# Minibinder mutations against Glutaredoxin-1-like

The target is Glutaredoxin-1-like from Psittaciformes.

Target sequence: MPDQLVENKIRCDKVTLFIERGCHYCRNAEEMLKKYNFVPGSLEVVDITQRKDVQDYLQQRTGQRTLPVVFIGRCCIGGLSDLQNVDCKLPRILQQIGALR

Starting binder, the initial reference: SKDEIVAGAAEMAKGMNVDELFDFHDALMELITDPELREMVREALIKEIIEKSKAVMRAAKATGTKPPEDN

This is the structural model for those sequences.
């Protein structure tokens, strides 16, 4: 069930951001992404604060113990620092997957 | 086979900088007509673009801050 929740949200033309409430790193990642004009439905922020089963699955799937967990298309890029490390190329990456208007 | 084509594209991509990879992605998406193969190749190239983008930034941090040229 947690695997289906995660895998059903990941799409090739979409950015999926898994977060928990009260996490400053998660808020920063969300702010970075929301400055772009996504096609409706091509940016999804998934709050898993109360879903430890989903958090455990994400750790198993990605090897990352912390939130946020960021998927660009079907590729897990990591967390906030990894998102920051692609920031200069991010607009073109998002355009190539078809996520931007 | 499709797996061999995807592996070949990924191998070629490893020899490219990020700007070359963006162009390579666009060129291959125009050439490949089979939807399944096209999607497999796209995923592999987007993965390579992400990895190269991260590596450029890591290298800049490790050398004490000279900004890299656009590549």
């Amino acid at each position: 069930m947690p695997d289906q929740l995660v895998e059903n949200k990941i799409r090739c033309d979409k950015v999926t951001l898994f977060i928990e409430r009260g996490c400053h790193y998660c808020r920063n990642a969300e702010e970075m992404l929301k400055k772009y004009n996504f096609v409706p439905g091509s940016l999804e922020v998934v709050d898993i604060t109360q879903r430890k089963d989903v958090q455990d699955y994400l750790q198993q799937r990605t090897g990352q113990r912390t939130l946020p967990v960021v998927f660009i298309g079907r590729c897990c890029i990591g967390g906030l620092s990894d998102l920051q490390n692609v920031d200069c190329k991010l607009p073109r990456i998002l355009q190539q997957i078809g996520a931007l208007r | 086979s499709k797996d061999e084509i995807v592996a070949g594209a990924a191998e070629m991509a490893k020899g490219m900088n990020v700007d070359e990879l963006f162009d390579f992605h666009d060129a291959l998406m125009e050439l490949i007509t089979d939807p399944e193969l096209r999607e497999m190749v796209r995923e592999a190239l987007i993965k390579e673009i992400i990895e190269k983008s991260k590596a450029v930034m890591r290298a800049a941090k490790a050398t004490g801050t000279k900004p890299p040229e656009d590549n």

Every structure and every effect on binding described here comes from computation, and none has been measured in an experiment.

## Round 1: valine in place of Phe22, leucine in place of Lys54

Computed binding goes down sharply, and both mutations are dropped. In the reference, Phe22 on helix 2 lies against target Lys89, Arg92, Ile93 and Gln96, while Lys54 on helix 3 forms a salt bridge with target Asp82 and hydrogen-bonds to the Ile77 backbone. Losing the ring or the charge could explain the fall, but the mutant cannot be placed reliably on the target.

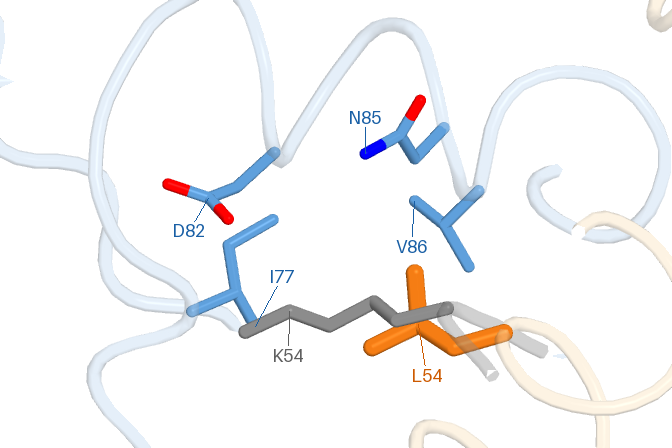
Leucine (orange) in place of Lys54 (gray), with target Ile77, Asp82, Asn85 and Val86 in blue. These views use one predicted model apiece and draw its polar contacts as dashes; a bond that most other predictions lack is treated as absent in the text.

## Round 2: leucine in place of His25

This variant is expected to be a much stronger binder and becomes the reference. On helix 2, leucine gives up histidine's hydrogen bond to target Gln96 but still rests against that residue, suggesting that nonpolar packing is worth more here. Nearby, the salt bridge to target Arg92 passes from binder Asp23 to Asp19, and Phe22 loses its contact with target Lys89 and its backbone hydrogen bond to Gln96.

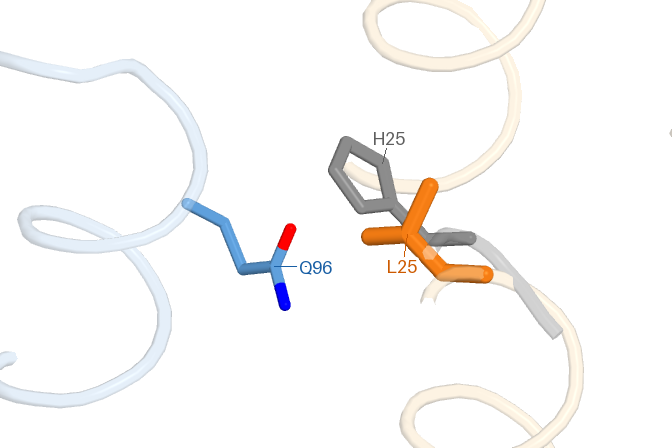
Leucine in place of His25, beside target Gln96.

## Round 3: arginine in place of Leu25, lysine in place of Ala62

The pair is expected to hurt badly, so the reference stands. No dependable model of the complex emerges. Since Ala62 on helix 3 has no stable target contact, the likelier cause is a charged side chain where leucine meets target Gln96.

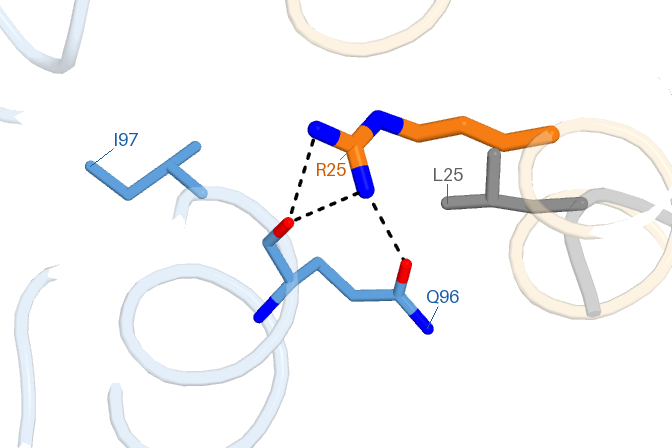
Arginine in place of Leu25, near target Gln96 and Ile97.

## Round 4: leucine in place of Phe22, arginine in place of Met40

Computed binding goes down, and neither mutation is kept. Phenylalanine spans target Arg92, Ile93 and Gln96, whereas the smaller leucine reaches only Arg92. Position 40 on helix 3 makes no lasting contact either way, which points to the lost packing without proving it responsible.

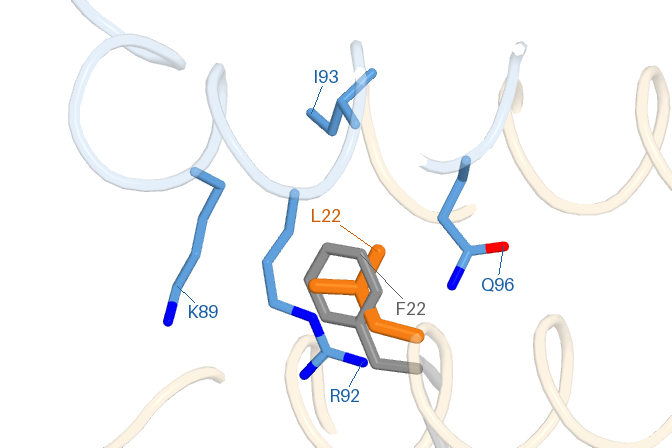
Leucine in place of Phe22, with target Lys89, Arg92, Ile93 and Gln96.

## Round 5: lysine in place of Asn17, isoleucine in place of Leu21

Computed binding goes up, and both mutations enter the reference. Neither loop position 17 nor position 21 on helix 2 steadily touches the target before or after, so the contacts do not explain the gain.

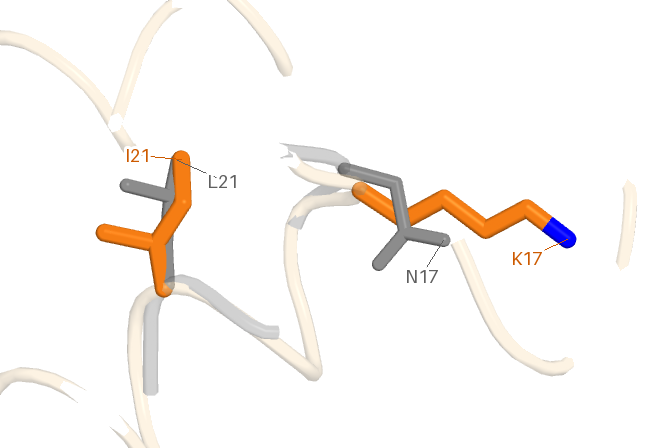
Lysine in place of Asn17 and isoleucine in place of Leu21, with no target residue close enough to draw.

## Round 6: alanine in place of Glu4, asparagine in place of Asp19

Together these are expected to help, and both are carried forward. On helix 2, Asp19's salt bridges to target Lys89 and Arg92 give way to a hydrogen bond from asparagine to Lys89, and binder Asp23 pairs with Arg92 again. Position 4 on helix 1 stays out of the interface. Less crowding of acidic groups around Arg92 may be useful, though neither mutation is tested alone.

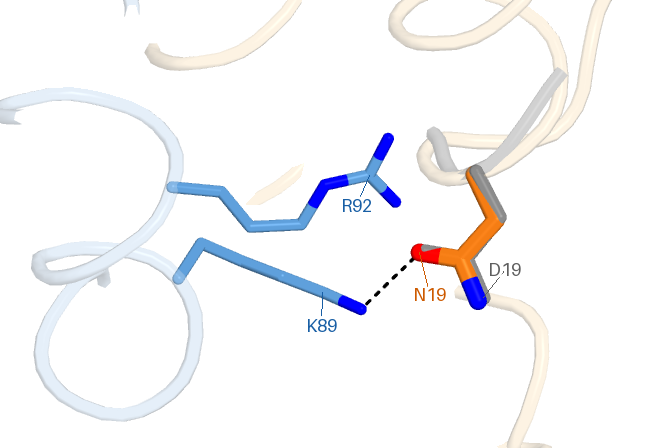
Asparagine in place of Asp19, with target Lys89 and Arg92.

## Round 7: leucine in place of Ile46

Computed binding is about level, and Ile46 stays. Either isomer packs from helix 3 against target Ile93 and Gln96, so a similar hydrophobic volume seems to serve, even though binder Phe22 loses touch with Gln96.

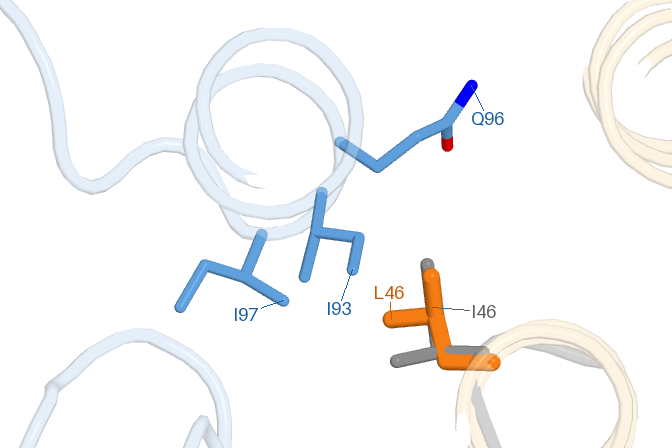
Leucine in place of Ile46, with target Ile93, Gln96 and Ile97.

## Round 8: alanine in place of Phe22, valine in place of Leu25

The result is expected to be a far weaker binder and is set aside. Ala22 hydrogen-bonds through its backbone to target Gln96 but packs only against Arg92, while Val25 still meets Gln96. Shrinking both side chains probably leaves the target helix poorly covered.

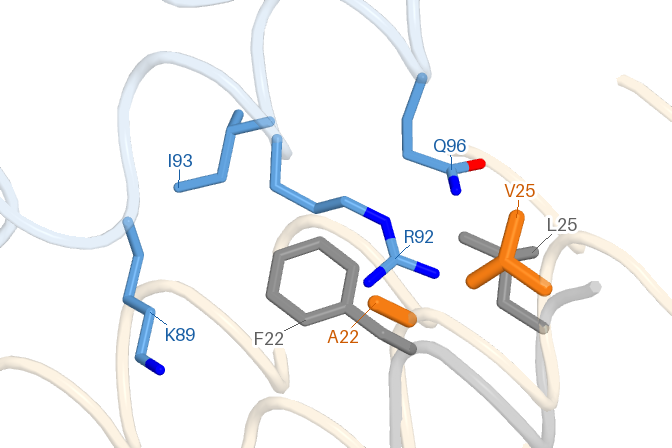
Alanine in place of Phe22 and valine in place of Leu25, with target Lys89, Arg92, Ile93 and Gln96.

## Round 9: valine in place of Ile46, arginine in place of Lys54

These mutations are expected to hurt and are not retained. The shorter valine touches target Ile97 instead of Ile93 and Gln96. Arginine preserves the salt bridge to target Asp82 but lacks lysine's hydrogen bond to the Ile77 backbone. Either change could account for the decline.

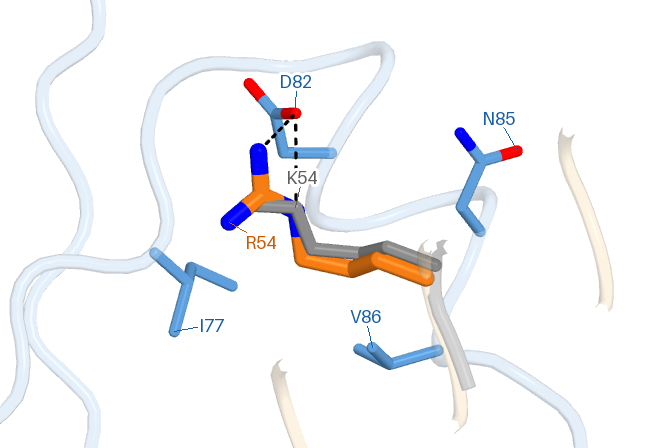
Arginine in place of Lys54, with target Ile77, Asp82, Asn85 and Val86.

## Round 10: glutamine in place of Glu69

Computed binding hardly moves, leaving the reference as it is. Glu69 sits in a loop with no stable target contact, and glutamine only grazes target Lys89, so this negative charge appears to matter little.

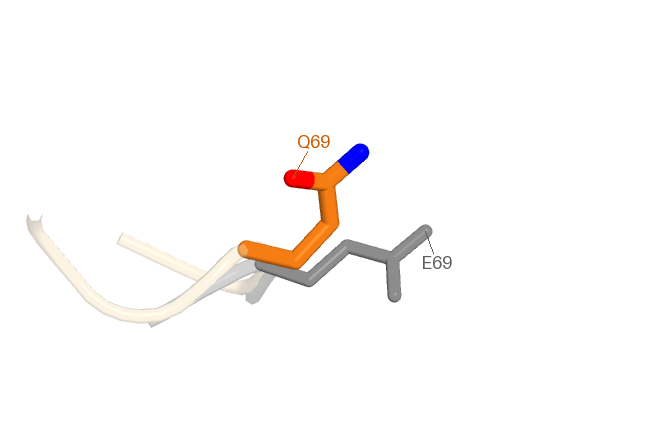
Glutamine in place of Glu69, with no target residue near enough to show.

## Round 11: tyrosine in place of Phe22, glutamine in place of Lys61

Computed binding goes down steeply, and the pair is discarded. Tyrosine gains a hydrogen bond to the backbone of target Lys89 but no longer packs against Lys89 or Ile93, and binder Asn19 loses its bond to Lys89. Gln61 on helix 3 hydrogen-bonds to target Asn85 as lysine does. The added hydroxyl may displace the ring, although the two effects cannot be separated.

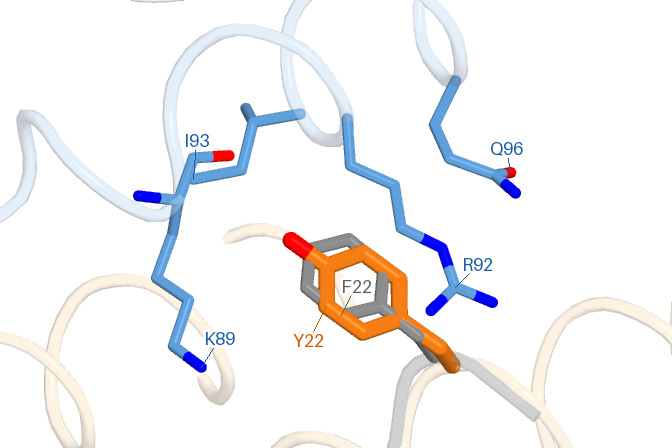
Tyrosine in place of Phe22, with target Lys89, Arg92, Ile93 and Gln96.

## Round 12: tryptophan in place of Ser53

A weaker binder is expected, so serine remains. Ser53 on helix 3 only brushes target Asn85, Val86 and Lys89. Tryptophan hydrogen-bonds to the Asn85 backbone and presses against Val86, Cys88 and Lys89, but binder Phe22, Ile50 and Lys61 each lose an interaction. The bulky ring plausibly makes its contacts at the expense of the wider fit.

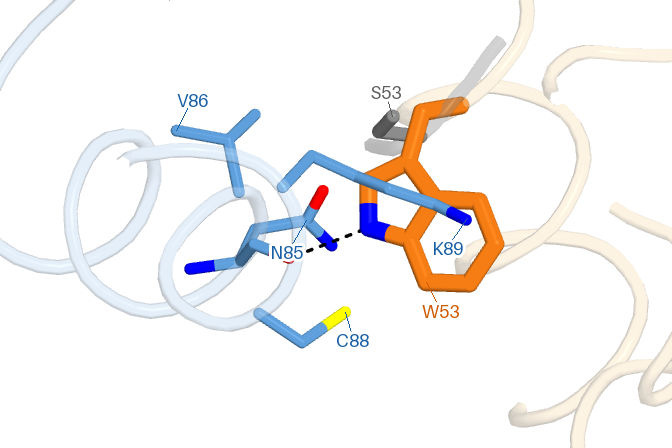
Tryptophan in place of Ser53, with target Asn85, Val86, Cys88 and Lys89.

## Round 13: isoleucine in place of Glu39, asparagine in place of Met57

These helix 3 mutations are expected to hurt greatly and are dropped. Position 39 loses a faint contact with target Cys12. Asn57 lies against target Asn85, as methionine does, and adds a hydrogen bond to its backbone. The contacts do not account for so large a loss.

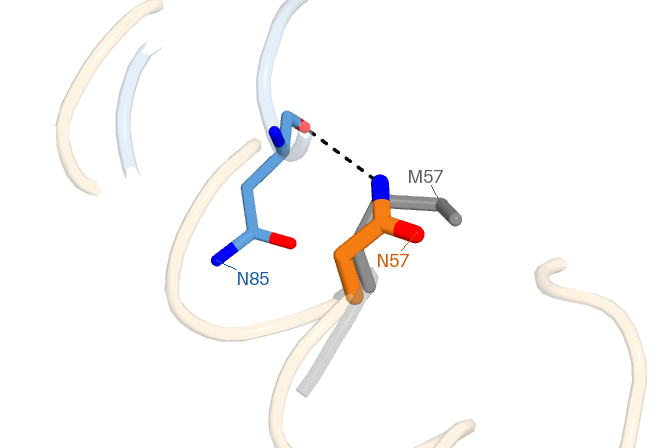
Asparagine in place of Met57, beside target Asn85.

## Round 14: tryptophan in place of Phe22, glutamate in place of Lys54

Computed binding goes far down, and the reference holds. Glutamate sets a negative charge beside target Asp82, turning a salt bridge into a likely repulsion, and the bond to the Ile77 backbone disappears. Tryptophan covers target Arg92, Ile93 and Gln96 but not Lys89, while binder Asn19, Asp23 and Asp26 lose their polar links. Both mutations may contribute.

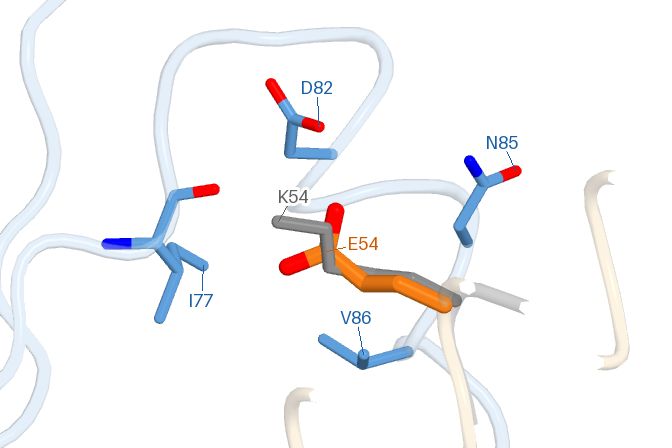
Glutamate in place of Lys54, with target Ile77, Asp82, Asn85 and Val86.

## Round 15: leucine in place of Phe22, glutamine in place of Lys61

This combination is expected to be a weaker binder and is not adopted. Leu22 again keeps only target Arg92 of the ring's partners, and lysine's hydrogen bond to target Asn85 fades to a glancing contact from Gln61. The grip of both helices may loosen.

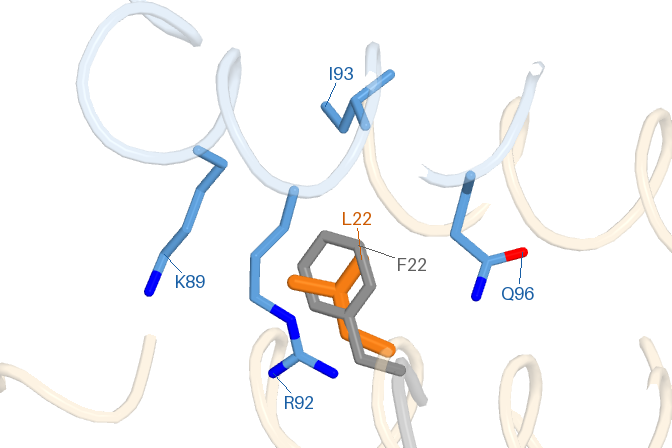
Leucine in place of Phe22, near target Lys89, Arg92, Ile93 and Gln96.

## Round 16: lysine in place of Arg42

Essentially no change in binding is predicted, and Arg42 stays. Both side chains reach from helix 3 to hydrogen-bond with the backbone of target Gln96, suggesting that either long, positive donor fills the role.

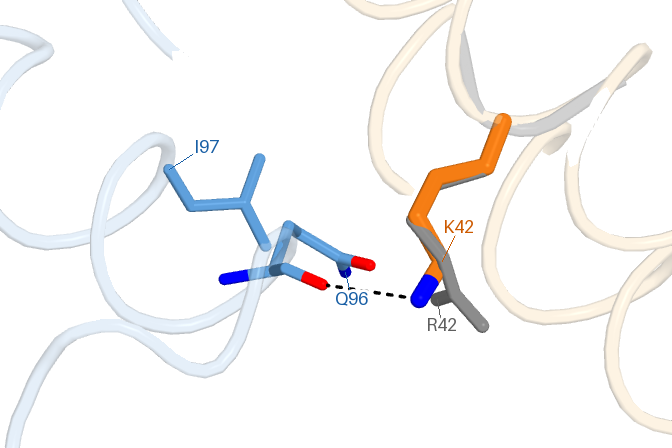
Lysine in place of Arg42, with target Gln96 and Ile97.

## Round 17: aspartate in place of Asn19, arginine in place of Leu25

The two are expected to hurt severely, and neither is kept. Asp19 trades a hydrogen bond to target Lys89 for a salt bridge. Arg25 adds hydrogen bonds to target Gln96 and its backbone, while binder Arg42 loses its own bond to that backbone. Arginine is the likelier cause, perhaps through competition with Arg42, since earlier references tolerate Asp19.

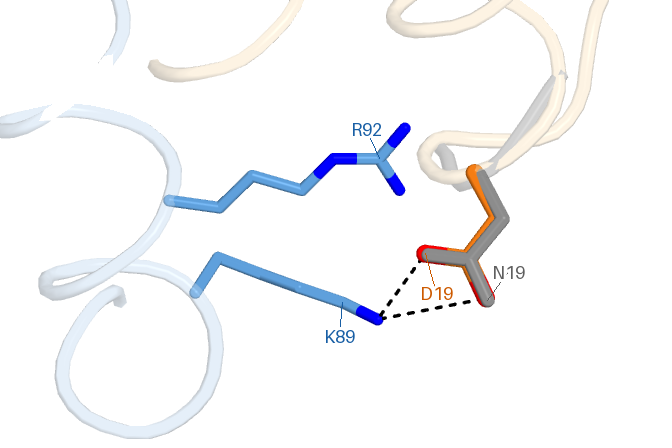
Aspartate in place of Asn19, with target Lys89 and Arg92.

## Round 18: glutamine in place of Leu25

Computed binding goes down, so leucine is retained. Glutamine exchanges packing against target Gln96 for a hydrogen bond, and binder Ile46 also loses contact with Gln96. As with histidine, a polar bond seems a poor substitute for leucine's nonpolar surface.

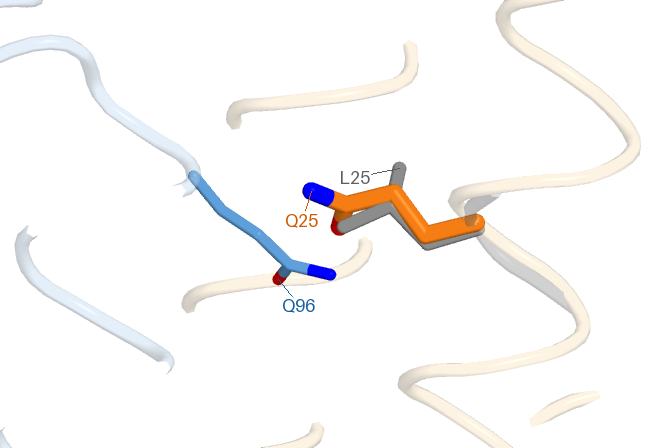
Glutamine in place of Leu25, beside target Gln96.

## Round 19: leucine in place of Phe22, arginine in place of Glu69

A much weaker binder is expected, and the reference is unchanged. Leu22 packs only against target Arg92, to which its backbone also hydrogen-bonds, and the Arg69 backbone bonds to target Lys89. Binder Ile50 loses touch with target Cys75. The fall exceeds those of the other Leu22 variants, so a positive charge near Lys89 may add to the cost.

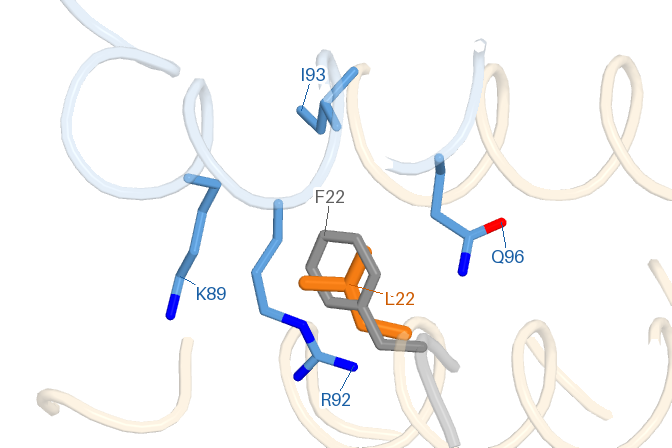
Leucine in place of Phe22, alongside target Lys89, Arg92, Ile93 and Gln96.

## The final reference

The best design is the one from round 6, with alanine in place of Glu4, lysine in place of Asn17, asparagine in place of Asp19, isoleucine in place of Leu21 and leucine in place of His25. It is expected to be a much stronger binder than the starting design.

Final sequence: SKDAIVAGAAEMAKGMKVNEIFDFLDALMELITDPELREMVREALIKEIIEKSKAVMRAAKATGTKPPEDN

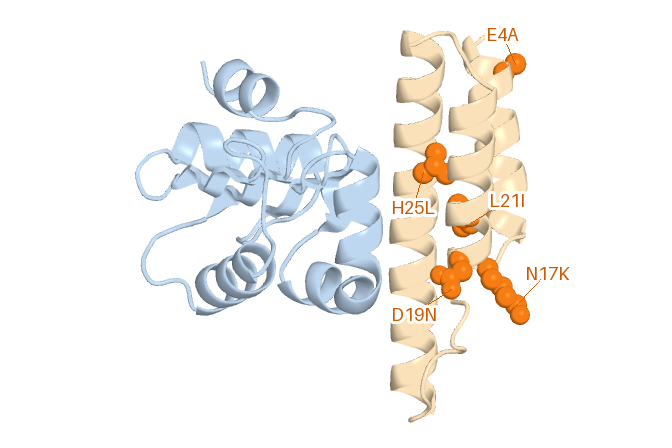
The final complex, with the target pale blue, the binder pale orange and side chains that differ from the start as orange spheres.

## What the predictions favor

On binder helix 2, the predictions favor nonpolar packing against the target stretch from Lys89 to Gln96. Leucine at position 25 has the clearest support, outperforming histidine and glutamine in single mutations. Phenylalanine appears best at position 22: every variant with a smaller residue or another aromatic ring there lowers computed binding, though each carries a second mutation. Binder Asn19, Asp23 and Asp26 supply polar links to target Lys89, Arg92 and Gln96, respectively.

On helix 3, the predictions favor arginine or lysine at 42, isoleucine or leucine at 46, and serine over tryptophan at 53. Lysine seems to suit position 54, where it reaches both target Asp82 and the Ile77 backbone. The best design also keeps Ile50 against target Cys75 and Ile77, and Met57 and Lys61 against target Asn85.

The changes to avoid are polar or charged residues at binder position 25, loss of Phe22, great bulk at 53 and probably a negative charge facing target Asp82. Against this target, an extra hydrogen bond is not expected to help when it costs existing packing.